The binder covered a patch of β-strands and an adjoining loop on LptE, an LPS-assembly lipoprotein from a Xanthomonadales bacterium. All structures and binding effects described here were computed, not observed.

Target sequence: MFQLTRYALCLCLVLLAGCGFQLRQAAPLPAALSQVQVVQLDPLGLLSRQLERELVQAGARLAESDAATLEVVSERFDRRVLAVDSRARVSEYELELRVAFRLSDAAGKELIAREEFVLTRDYAFDELAAIGASQEEALIREELTRDAARRILQRATGAIQ

Starting antibody Fv: VH: EVQLVESGGALVQPGRSLRLSCAASGFTFSKYNMHWVRQAPGKGLEWVSGISSNGGSKGYADSVKGRFTISRDNAKNSLYLQVNSLRAEDTALYYCVKDKYVADEDIETVNLFEYWGQGTLVTVSS VL: DIVMTQFPLSLPVTPGEPASISCRSSQSLFVYSGKSGLDWYLQKPGQSPQLLIYLASNRASGVPDRFSGSGSGTDFTLKISRVEAEDVGVYYCMQRKSLYTFGQGTRLEIK

Predicted starting complex, target first:
């Protein structure tokens, strides 16, 4: 009985260490991204702010001169109905985040030509619980924005290496 | 058909607070960024604050940062500006402003100031 | 942080003559390859501002083609090829690279 409990406890500790270790480790940035400027046509764009946070967390310095330029060319959210229930009320939505971006180095040389991608997330909707559904949508929008920033950063790192 | 109706402007003493409101209609409010722009009597335009379509990003001019708070309620189609610690230099007509999206083959989505309300007057005087 | 400077601040013109308004920024306004985050607005007497030009050179919908914008980086110009009586008002440039900042305005008046 004690032997089995000790093995289970040790296994849980090893699993926790492995998962946390993997998820928190920042990837090294290429030297070309050590100084970077994030630019977006919409000065209030959420994705540019998220990209700045991700880049700084990865060790970049935000700078306006002698810096690579990461341009968020487009950031658009759309919501569309996926399903209705037996009373013709909306029961599912899809959130779509459409992003276009490009990357140039400090000398203005193109590193990534304009690329576009789409991220989507479906979620259940209950019209009778609209307040809770609004909070869930806000969390999904934040998650999509974070995922888009990570995808752009991964793409940028891969293009330089 | 786009309508932006501001309210909440008043004559107040320095150090007081006001809450400005903008009731929006004629468009899908939750799709667009919204802004406050002010104009002191006989003076030029000054951008005060902006808020993204979902409320997740907010910006403030340096002259109001820390004193003003922008917010929106997409369920009520309403934009708000909480103006605290008012000063004489905050005296102005405050406009509610709606973004516009412009897109074509060569230009991505561009957010532009398209529609302006008539404004609500804030007067800060002792 | 970006300072926008317009000149002249007052511009009296004869109807039918051209007009030119300059706008200078304290920093480069490049925001997208070949684009500058500089827009032009007109505030007619007793009216709310209206958009004329966006991204330095693009004419807004419904704006007469006598209005044109040019420039890039830090120096920008709004031109009116033939001024009409309805063009009276205050013209503002506005940067949109780092939040938003208006110029001081240029008052266009008929002589």
């Amino acid at each position: 009985m004690f032997q089995l409990t000790r093995y289970a406890l040790c296994l849980c500790l090893v699993l926790l260490a492995g998962c946390g270790f993997q998820l928190r480790q920042a990837a090294p940035l290429p030297a070309a991204l050590s100084q970077v400027q994030v630019v977006q046509l919409d000065p209030l764009g959420l994705l540019s702010r998220q990209l700045e946070r991700e880049l700084v967390q990865a060790g970049a310095r935000l700078a306006e001169s002698d810096a690579a330029t990461l341009e968020v060319v487009s950031e658009r959210f759309d919501r569309r109905v996926l399903a209705v229930d037996s009373r013709a009320r909306v029961s599912e939505y899809e959130l779509e985040l459409r992003v276009a971006f490009r990357l140039s180095d400090a000398a203005g040389k193109e590193l990534i030509a304009r690329e576009e991608f789409v991220l989507t997330r479906d979620y259940a909707f209950d019209e009778l619980a609209a307040i809770g559904a609004s909070q869930e949508e806000a969390l999904i929008r934040e998650e999509l924005t974070r995922d888009a920033a990570r995808r752009i950063l991964q793409r940028a790192t891969g293009a330089i290496q | 058909e786009v309508q932006l109706v501001e309210s909440g402007g008043a004559l107040v003493q320095p150090g007081r607070s006001l809450r400005l409101s903008c009731a929006a209609s004629g468009f899908t409010f939750s799709k667009y960024n919204m802004h406050w722009v002010r104009q002191a009597p006989g003076k030029g335009l000054e951008w005060v604050s902006g808020i993204s379509s979902n409320g997740g990003s907010k910006g403030y001019a340096d002259s109001v940062k820390g004193r003003f708070t922008i917010s929106r309620d997409n369920a009520k189609n309403s934009l708000y500006l909480q103006v605290n610690s008012l000063r004489a230099e905050d005296t102005a007509l405050y406009y509610c402003v709606k973004d516009k999206y412009v897109a074509d083959e060569d230009i991505e989505t561009v957010n532009l100031f398209e529609y302006w309300g008539q404004g609500t007057l804030v007067t800060v005087s002792s | 942080d970006i300072v926008m400077t317009q000149f002249p601040l007052s511009l009296p013109v004869t109807p039918g003559e051209p007009a030119s308004i300059s706008c200078r920024s304290s920093q480069s306004l490049f925001v997208y390859s070949g684009k500058s985050g500089l827009d032009w607005y007109l505030q007619k007497p007793g009216q709310s501002p209206q958009l004329l030009i966006y991204l330095a050179s693009n004419r807004a919908s419904g704006v007469p083609d006598r209005f044109s914008g040019s420039g890039s980086g830090t120096d920008f110009t709004l031109k009116i090829s033939r001024v009409e009586a309805e063009d009276v008002g205050v013209y503002y440039c506005m940067q949109r690279k780092s939040l938003y900042t208006f110029g001081q305005g240029t008052r266009l008046e008929i002589k």

HC and LC mark the binder's heavy and light chains; unprefixed residues belong to the target. Numbering is sequential along each chain.

Trial 1 made LC V31M, replacing a valine that rested against L41. With this mutation, predicted binding came out far weaker than for the starting design, the running best. No reliable pose emerged, so the longer methionine may not have fitted.

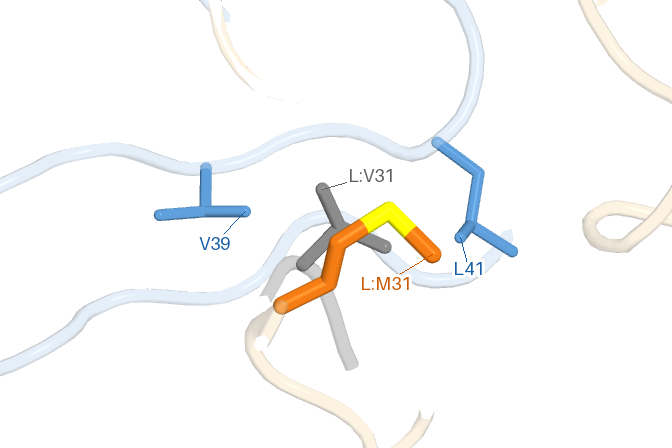
LC V31M overlaid on the earlier pose near V39 and L41, with the old side chain gray, the new orange and target residues blue. Here and below, any dashes link polar atoms that lie close in one sampled model; the text counts only contacts that most of the models share.

Trial 2 combined HC N111L and LC Y32F. The asparagine had hydrogen-bonded to D42; the tyrosine had touched L41 and E71 and hydrogen-bonded to R102. The mutant was expected to bind about as well as the running best, and was not kept. Leucine still met D42 and phenylalanine lay against V39, L41 and E71, suggesting that packing could stand in for those hydrogen bonds.

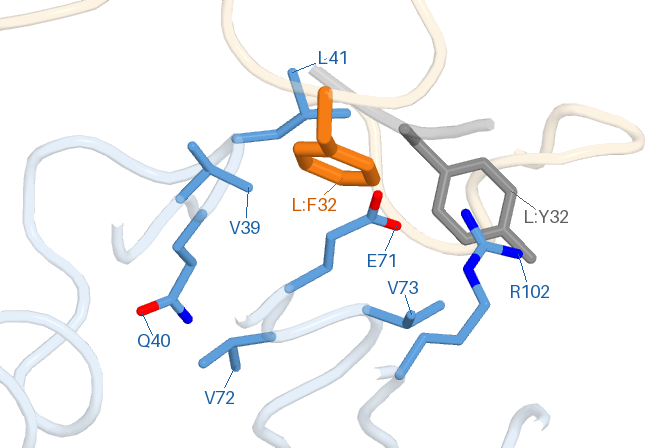
LC Y32F near V39, L41, E71 and R102.

Trial 3 joined LC Y32F to HC S52I and LC Y100R, where serine had grazed L44 and tyrosine had leaned on P43. In this variant, predicted recognition was poorer than in the running best, with no dependable pose. Since LC Y32F had been tolerated, the other two were likelier causes.

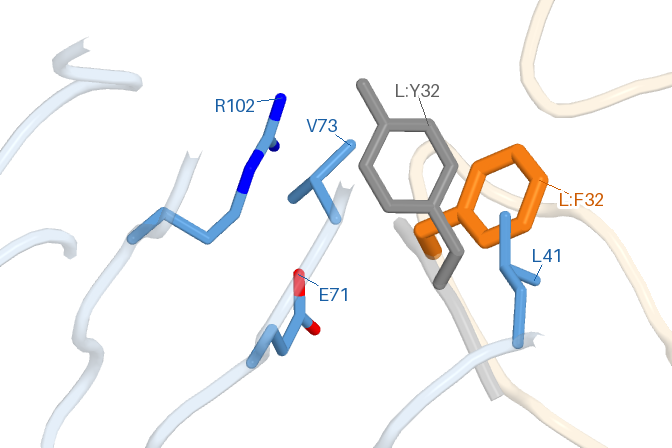
LC Y32F overlaid on the earlier pose near L41, E71 and R102.

Trial 4 looked at HC N33Y, HC S52L and LC R96M. The asparagine had hydrogen-bonded to D42, while the serine brushed L44 and the arginine L41 and P43. The predicted call was greatly reduced binding. The complex could not be placed confidently; bulkier HC residues may have crowded the target loop.

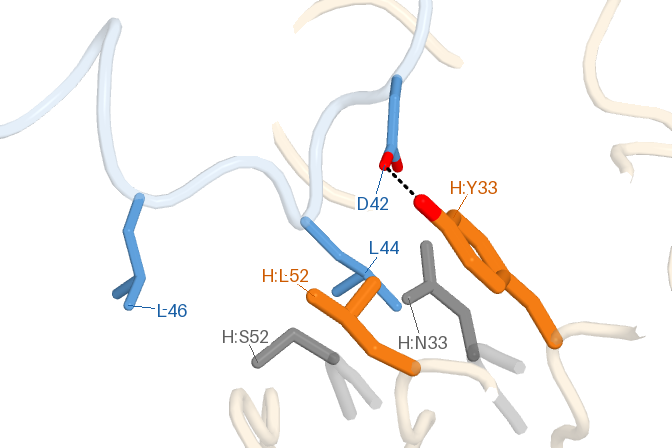
HC N33Y and HC S52L near D42, L44 and L46.

Trial 5 paired HC G50V, at the edge of L44, with LC Y32E, replacing the ring against L41, E71 and R102. With these mutations, computed binding came out far weaker than for the running best. No pose was trustworthy, though repulsion between the new glutamate and E71 was plausible.

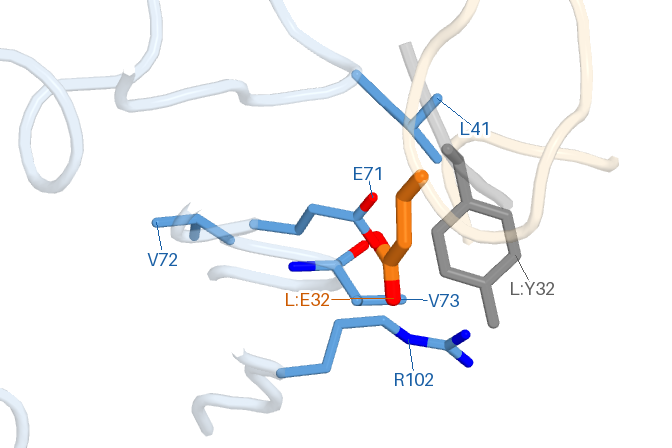
LC Y32E overlaid on the earlier pose near L41, E71 and R102.

Trial 6 made HC S57E and HC K58I. The serine had hydrogen-bonded to the L44 backbone and touched L46; the lysine had skimmed L44. The mutant was predicted to bind less avidly than the running best. Glutamate merely rested on L44 and isoleucine made no lasting contact, so the lost hydrogen bond may have mattered.

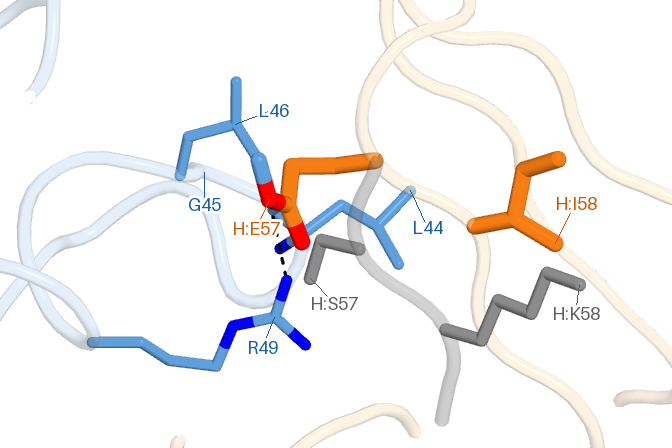
HC S57E and HC K58I near L44, L46 and R49.

Trial 7 combined HC N54D, HC D104I and LC Y32S. The asparagine had grazed L46 and R141, the aspartate had no stable partner, and the tyrosine lay against L41, E71 and R102. In this variant, predicted recognition was greatly improved, and it became the running best. HC D54 formed a salt bridge with helix residue R141 and touched F77, HC I104 brushed L41, and LC S32 hydrogen-bonded to E71 and R102. Elsewhere, HC E108 paired with R102, HC I107 met R114 and LC R96 settled against P43. Better charge pairing probably helped, although no mutation was tested alone.

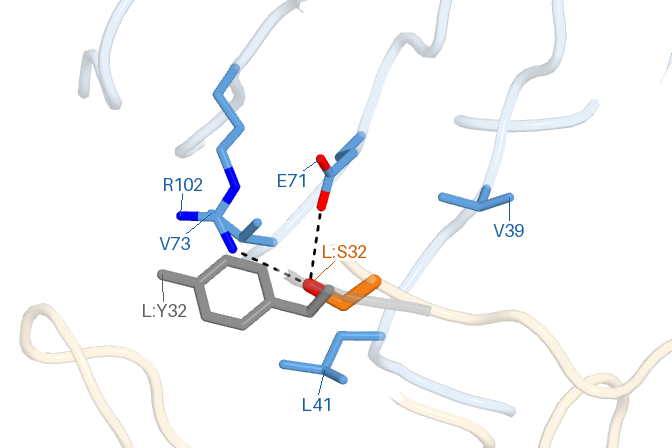
LC Y32S near L41, E71 and R102.

Trial 8 looked at LC S33I, where serine had hydrogen-bonded to E71 and R102. The predicted call was enhanced binding, and the mutation was carried forward. Isoleucine kept a backbone hydrogen bond to E71 and packed against that residue. The packing apparently outweighed both the lost side-chain bonds and a new like-charge approach of LC K35 to R102.

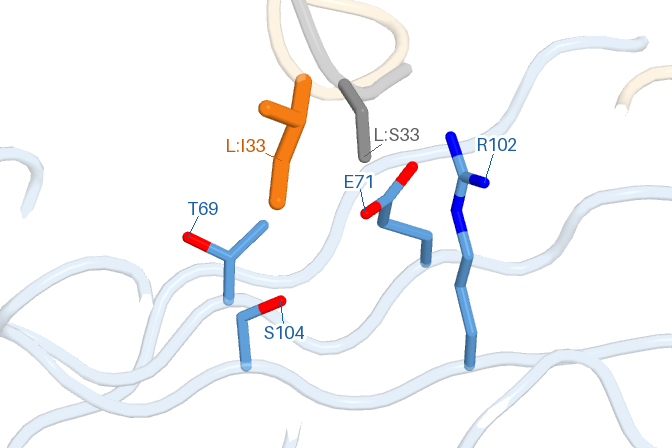
LC S33I near T69, E71 and R102.

Trial 9 made HC D54Q, LC S32E and LC R96F. The aspartate had paired with R141, the serine had bonded to E71 and R102, and the arginine had held the L41 backbone and touched P43. With these mutations, modelled binding came out far weaker than for the running best. No convincing pose remained, perhaps because several polar anchors were disturbed at once.

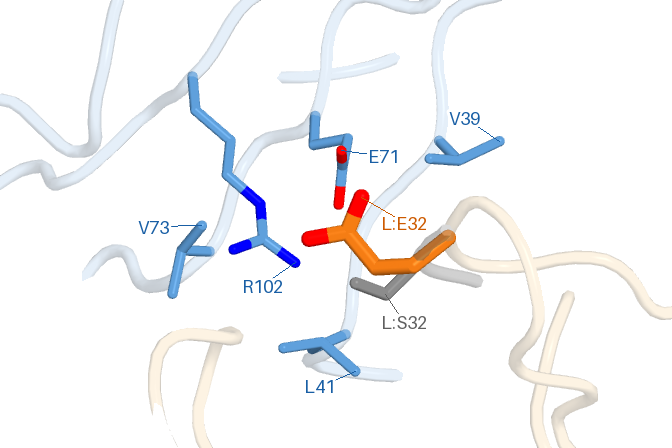
LC S32E overlaid on the earlier pose near L41, E71 and R102.

Trial 10 combined HC D54F, at the R141 salt bridge, with HC G56R, which replaced a glycine skimming R141, and HC D106K, at a position without steady contact. The mutant was expected to bind less avidly than the running best. Phenylalanine lay against R79 and R141, and arginine touched L46 and hydrogen-bonded to T145. These and other gains seemingly could not repay the lost salt bridge and the lost hydrogen bonds from LC S32 to R102 and LC L99 to P43.

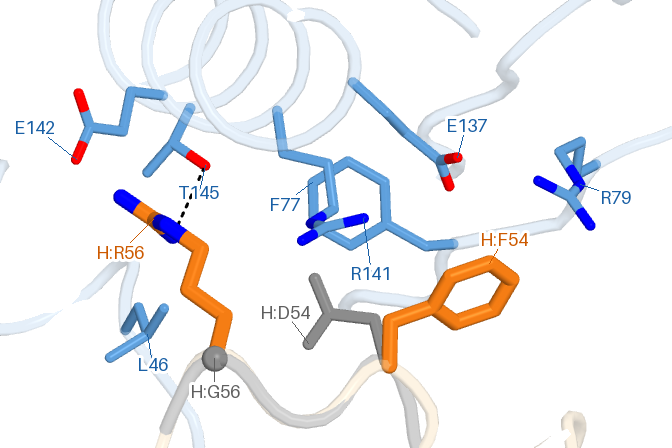
HC D54F and HC G56R near L46, R79, R141 and T145, with the old binder overlaid on the new pose.

Trial 11 made HC I107K and HC E108D. In the running best, the isoleucine had no persistent contact and the glutamate only grazed R114. In this variant, predicted recognition was improved, and both mutations were kept. Lysine just reached R114, while aspartate formed salt bridges with R102 and R114 and nestled against L41 and V73. LC S32 lost its bond to R102, but LC K35 no longer sat near that like charge. The shorter acid was the likelier contributor, though it was not isolated.

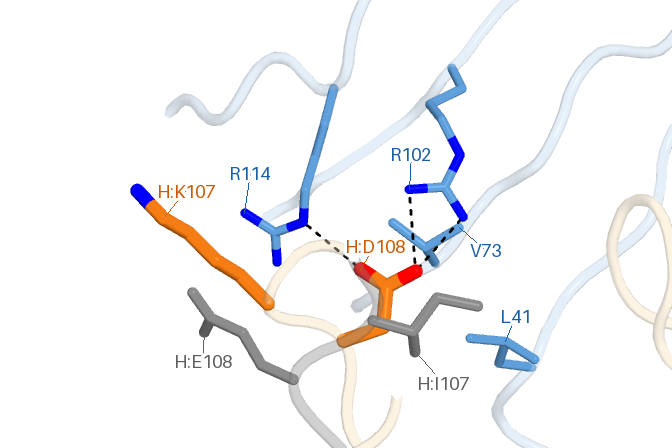
HC E108D and HC I107K near L41, V73, R102 and R114.

Trial 12 looked at HC G50D and HC I51L, both at the fringe of L44, with LC R96Q, replacing the arginine that held L41 and P43. The predicted call was sharply reduced binding. Without a reliable pose the cause was uncertain; a charge beside nonpolar L44 and loss of the arginine were both candidates.

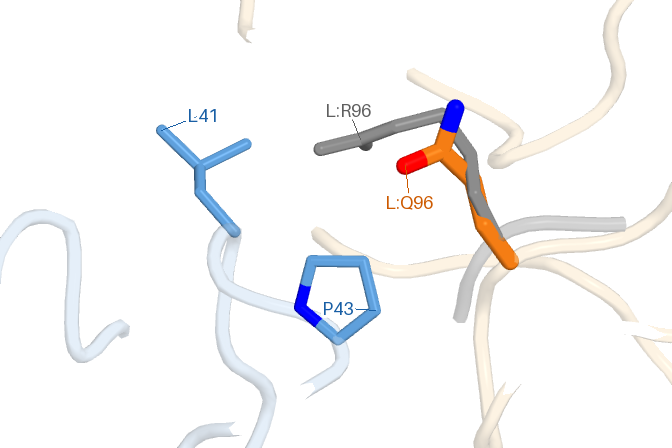
LC R96Q overlaid on the earlier pose near L41 and P43.

Trial 13 made LC I33V, trimming a side chain that touched T69 and E71. With this mutation, predicted binding came out about equal to the running best, which stayed unchanged. Valine retained the packing and backbone bond at E71, suggesting that reaching T69 added little.

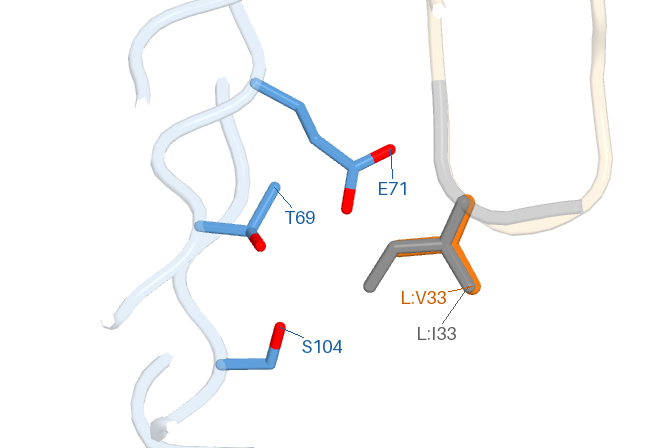
LC I33V near T69, E71 and S104.

Trial 14 combined HC K31D, LC F30R and LC S98N. The lysine had brushed R76, the phenylalanine had covered Q37, V39 and T69, and the serine had grazed P43. The mutant was expected to bind much as the running best did, and was not adopted. Arginine hydrogen-bonded to Q37 and T69, perhaps compensating for the ring, while aspartate found no steady partner and asparagine still only skimmed P43.

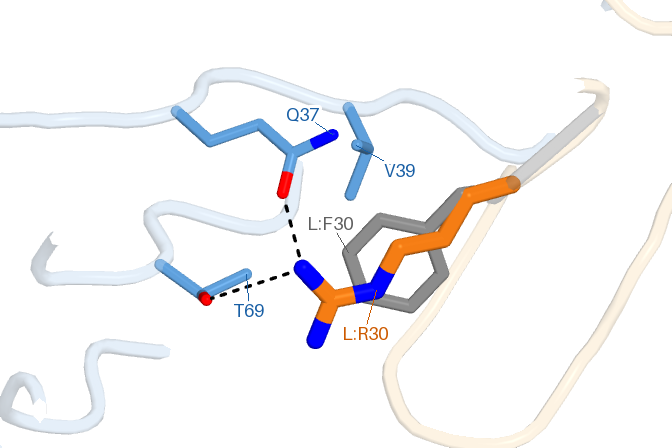
LC F30R near Q37, V39 and T69.

Trial 15 made LC V31I, LC S98T and LC Y100I. The valine had rested on L41, the serine had brushed P43, and the tyrosine had covered P43 and L44. In this variant, computed recognition was far poorer than in the running best, and no pose was secure. Crowding at L41, as suspected for LC V31M, or loss of the aromatic ring could have been responsible.

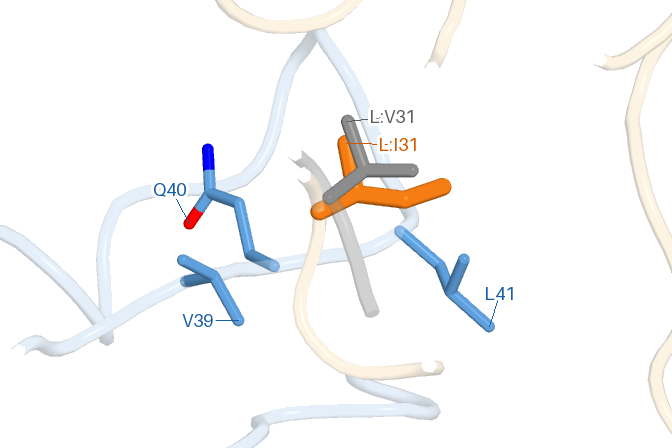
LC V31I overlaid on the earlier pose near V39, Q40 and L41.

Trial 16 looked at HC G56S, HC G59L and HC T109S, whose original residues had lightly touched R141, L44 and L41, respectively. The predicted call was much reduced binding. HC S56 grazed L46, HC S109 had no stable contact, and leucine pressed on P43 and L44. The pose shifted, separating HC D54 from F77 and R141 and HC D108 from L41. The leucine may have acted as a wedge.

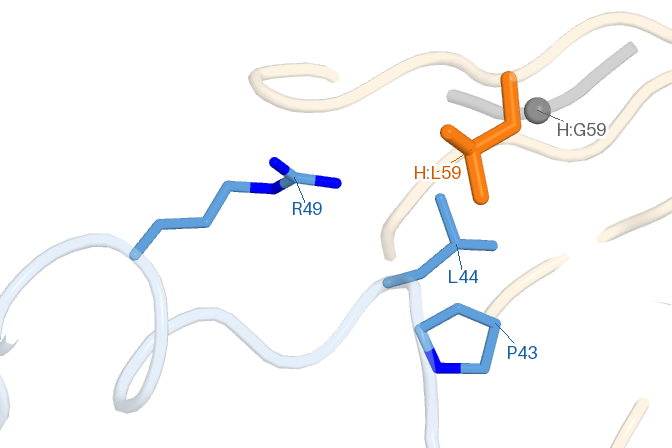
HC G59L near P43, L44 and R49, with the old binder overlaid on the new pose.

Trial 17 combined HC D54S, HC I104Y and LC S98G. The aspartate had engaged F77 and R141, while the isoleucine and serine had skimmed L41 and P43, respectively. With these mutations, predicted binding came out far weaker than for the running best. HC S54 offered R141 only a hydrogen bond, tyrosine lay on L41, and glycine remained marginal. Despite gains elsewhere, HC D108 and LC S32 lost L41, and LC I33 lost its backbone bond to E71. The missing charge, displacement by the tyrosine, or both may have been the cause.

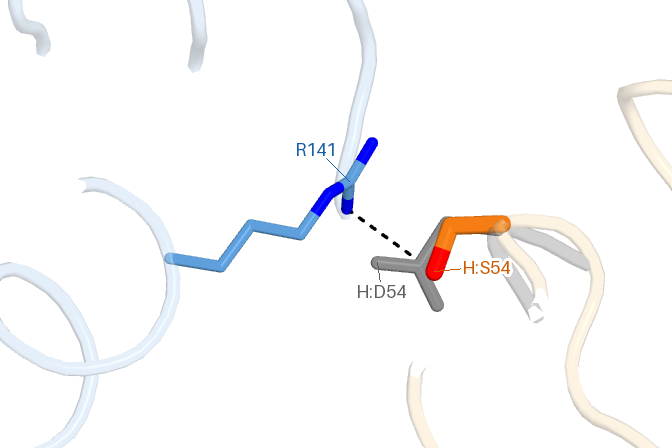
HC D54S near R141, with the old binder overlaid on the new pose.

The overall best came from trial 11 and was predicted to bind far better than the start, with a confidently modelled interface. It carried HC N54D, HC D104I, HC I107K, HC E108D, LC Y32S and LC S33I.

Final sequence: VH: EVQLVESGGALVQPGRSLRLSCAASGFTFSKYNMHWVRQAPGKGLEWVSGISSDGGSKGYADSVKGRFTISRDNAKNSLYLQVNSLRAEDTALYYCVKDKYVAIEDKDTVNLFEYWGQGTLVTVSS VL: DIVMTQFPLSLPVTPGEPASISCRSSQSLFVSIGKSGLDWYLQKPGQSPQLLIYLASNRASGVPDRFSGSGSGTDFTLKISRVEAEDVGVYYCMQRKSLYTFGQGTRLEIK

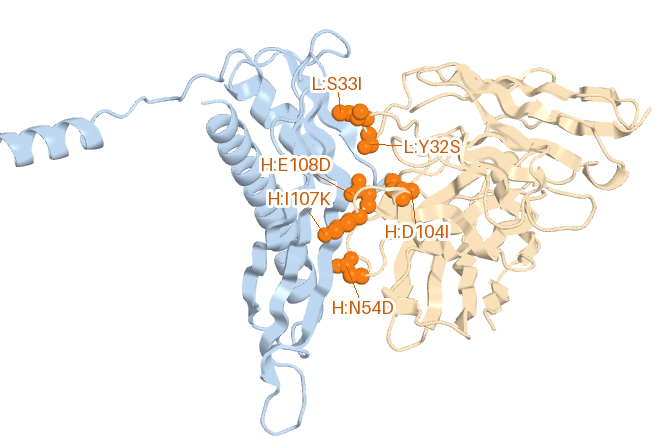
The final complex, with the target pale blue, the binder pale orange and side chains changed from the start as orange spheres.

The predictions favored aspartates facing the target's arginines: HC D54 at R141, and HC D108 at R102 and R114. Beside E71 they favored a small polar residue at LC 32 and a branched nonpolar one, isoleucine or valine, at LC 33. The target loop from L41 to L44 was held by compact LC V31, aromatic LC Y100, the arginine at LC 96 and the backbone of LC L99, while LC 30 appeared to accept either a ring or a hydrogen-bonding arginine. The predictions disfavored enlarging LC V31 and, on the evidence of combined mutations only, glutamate at LC 32, replacing HC D54, LC R96 or LC Y100, and adding bulk near L44 at HC 50, HC 52 or HC 59.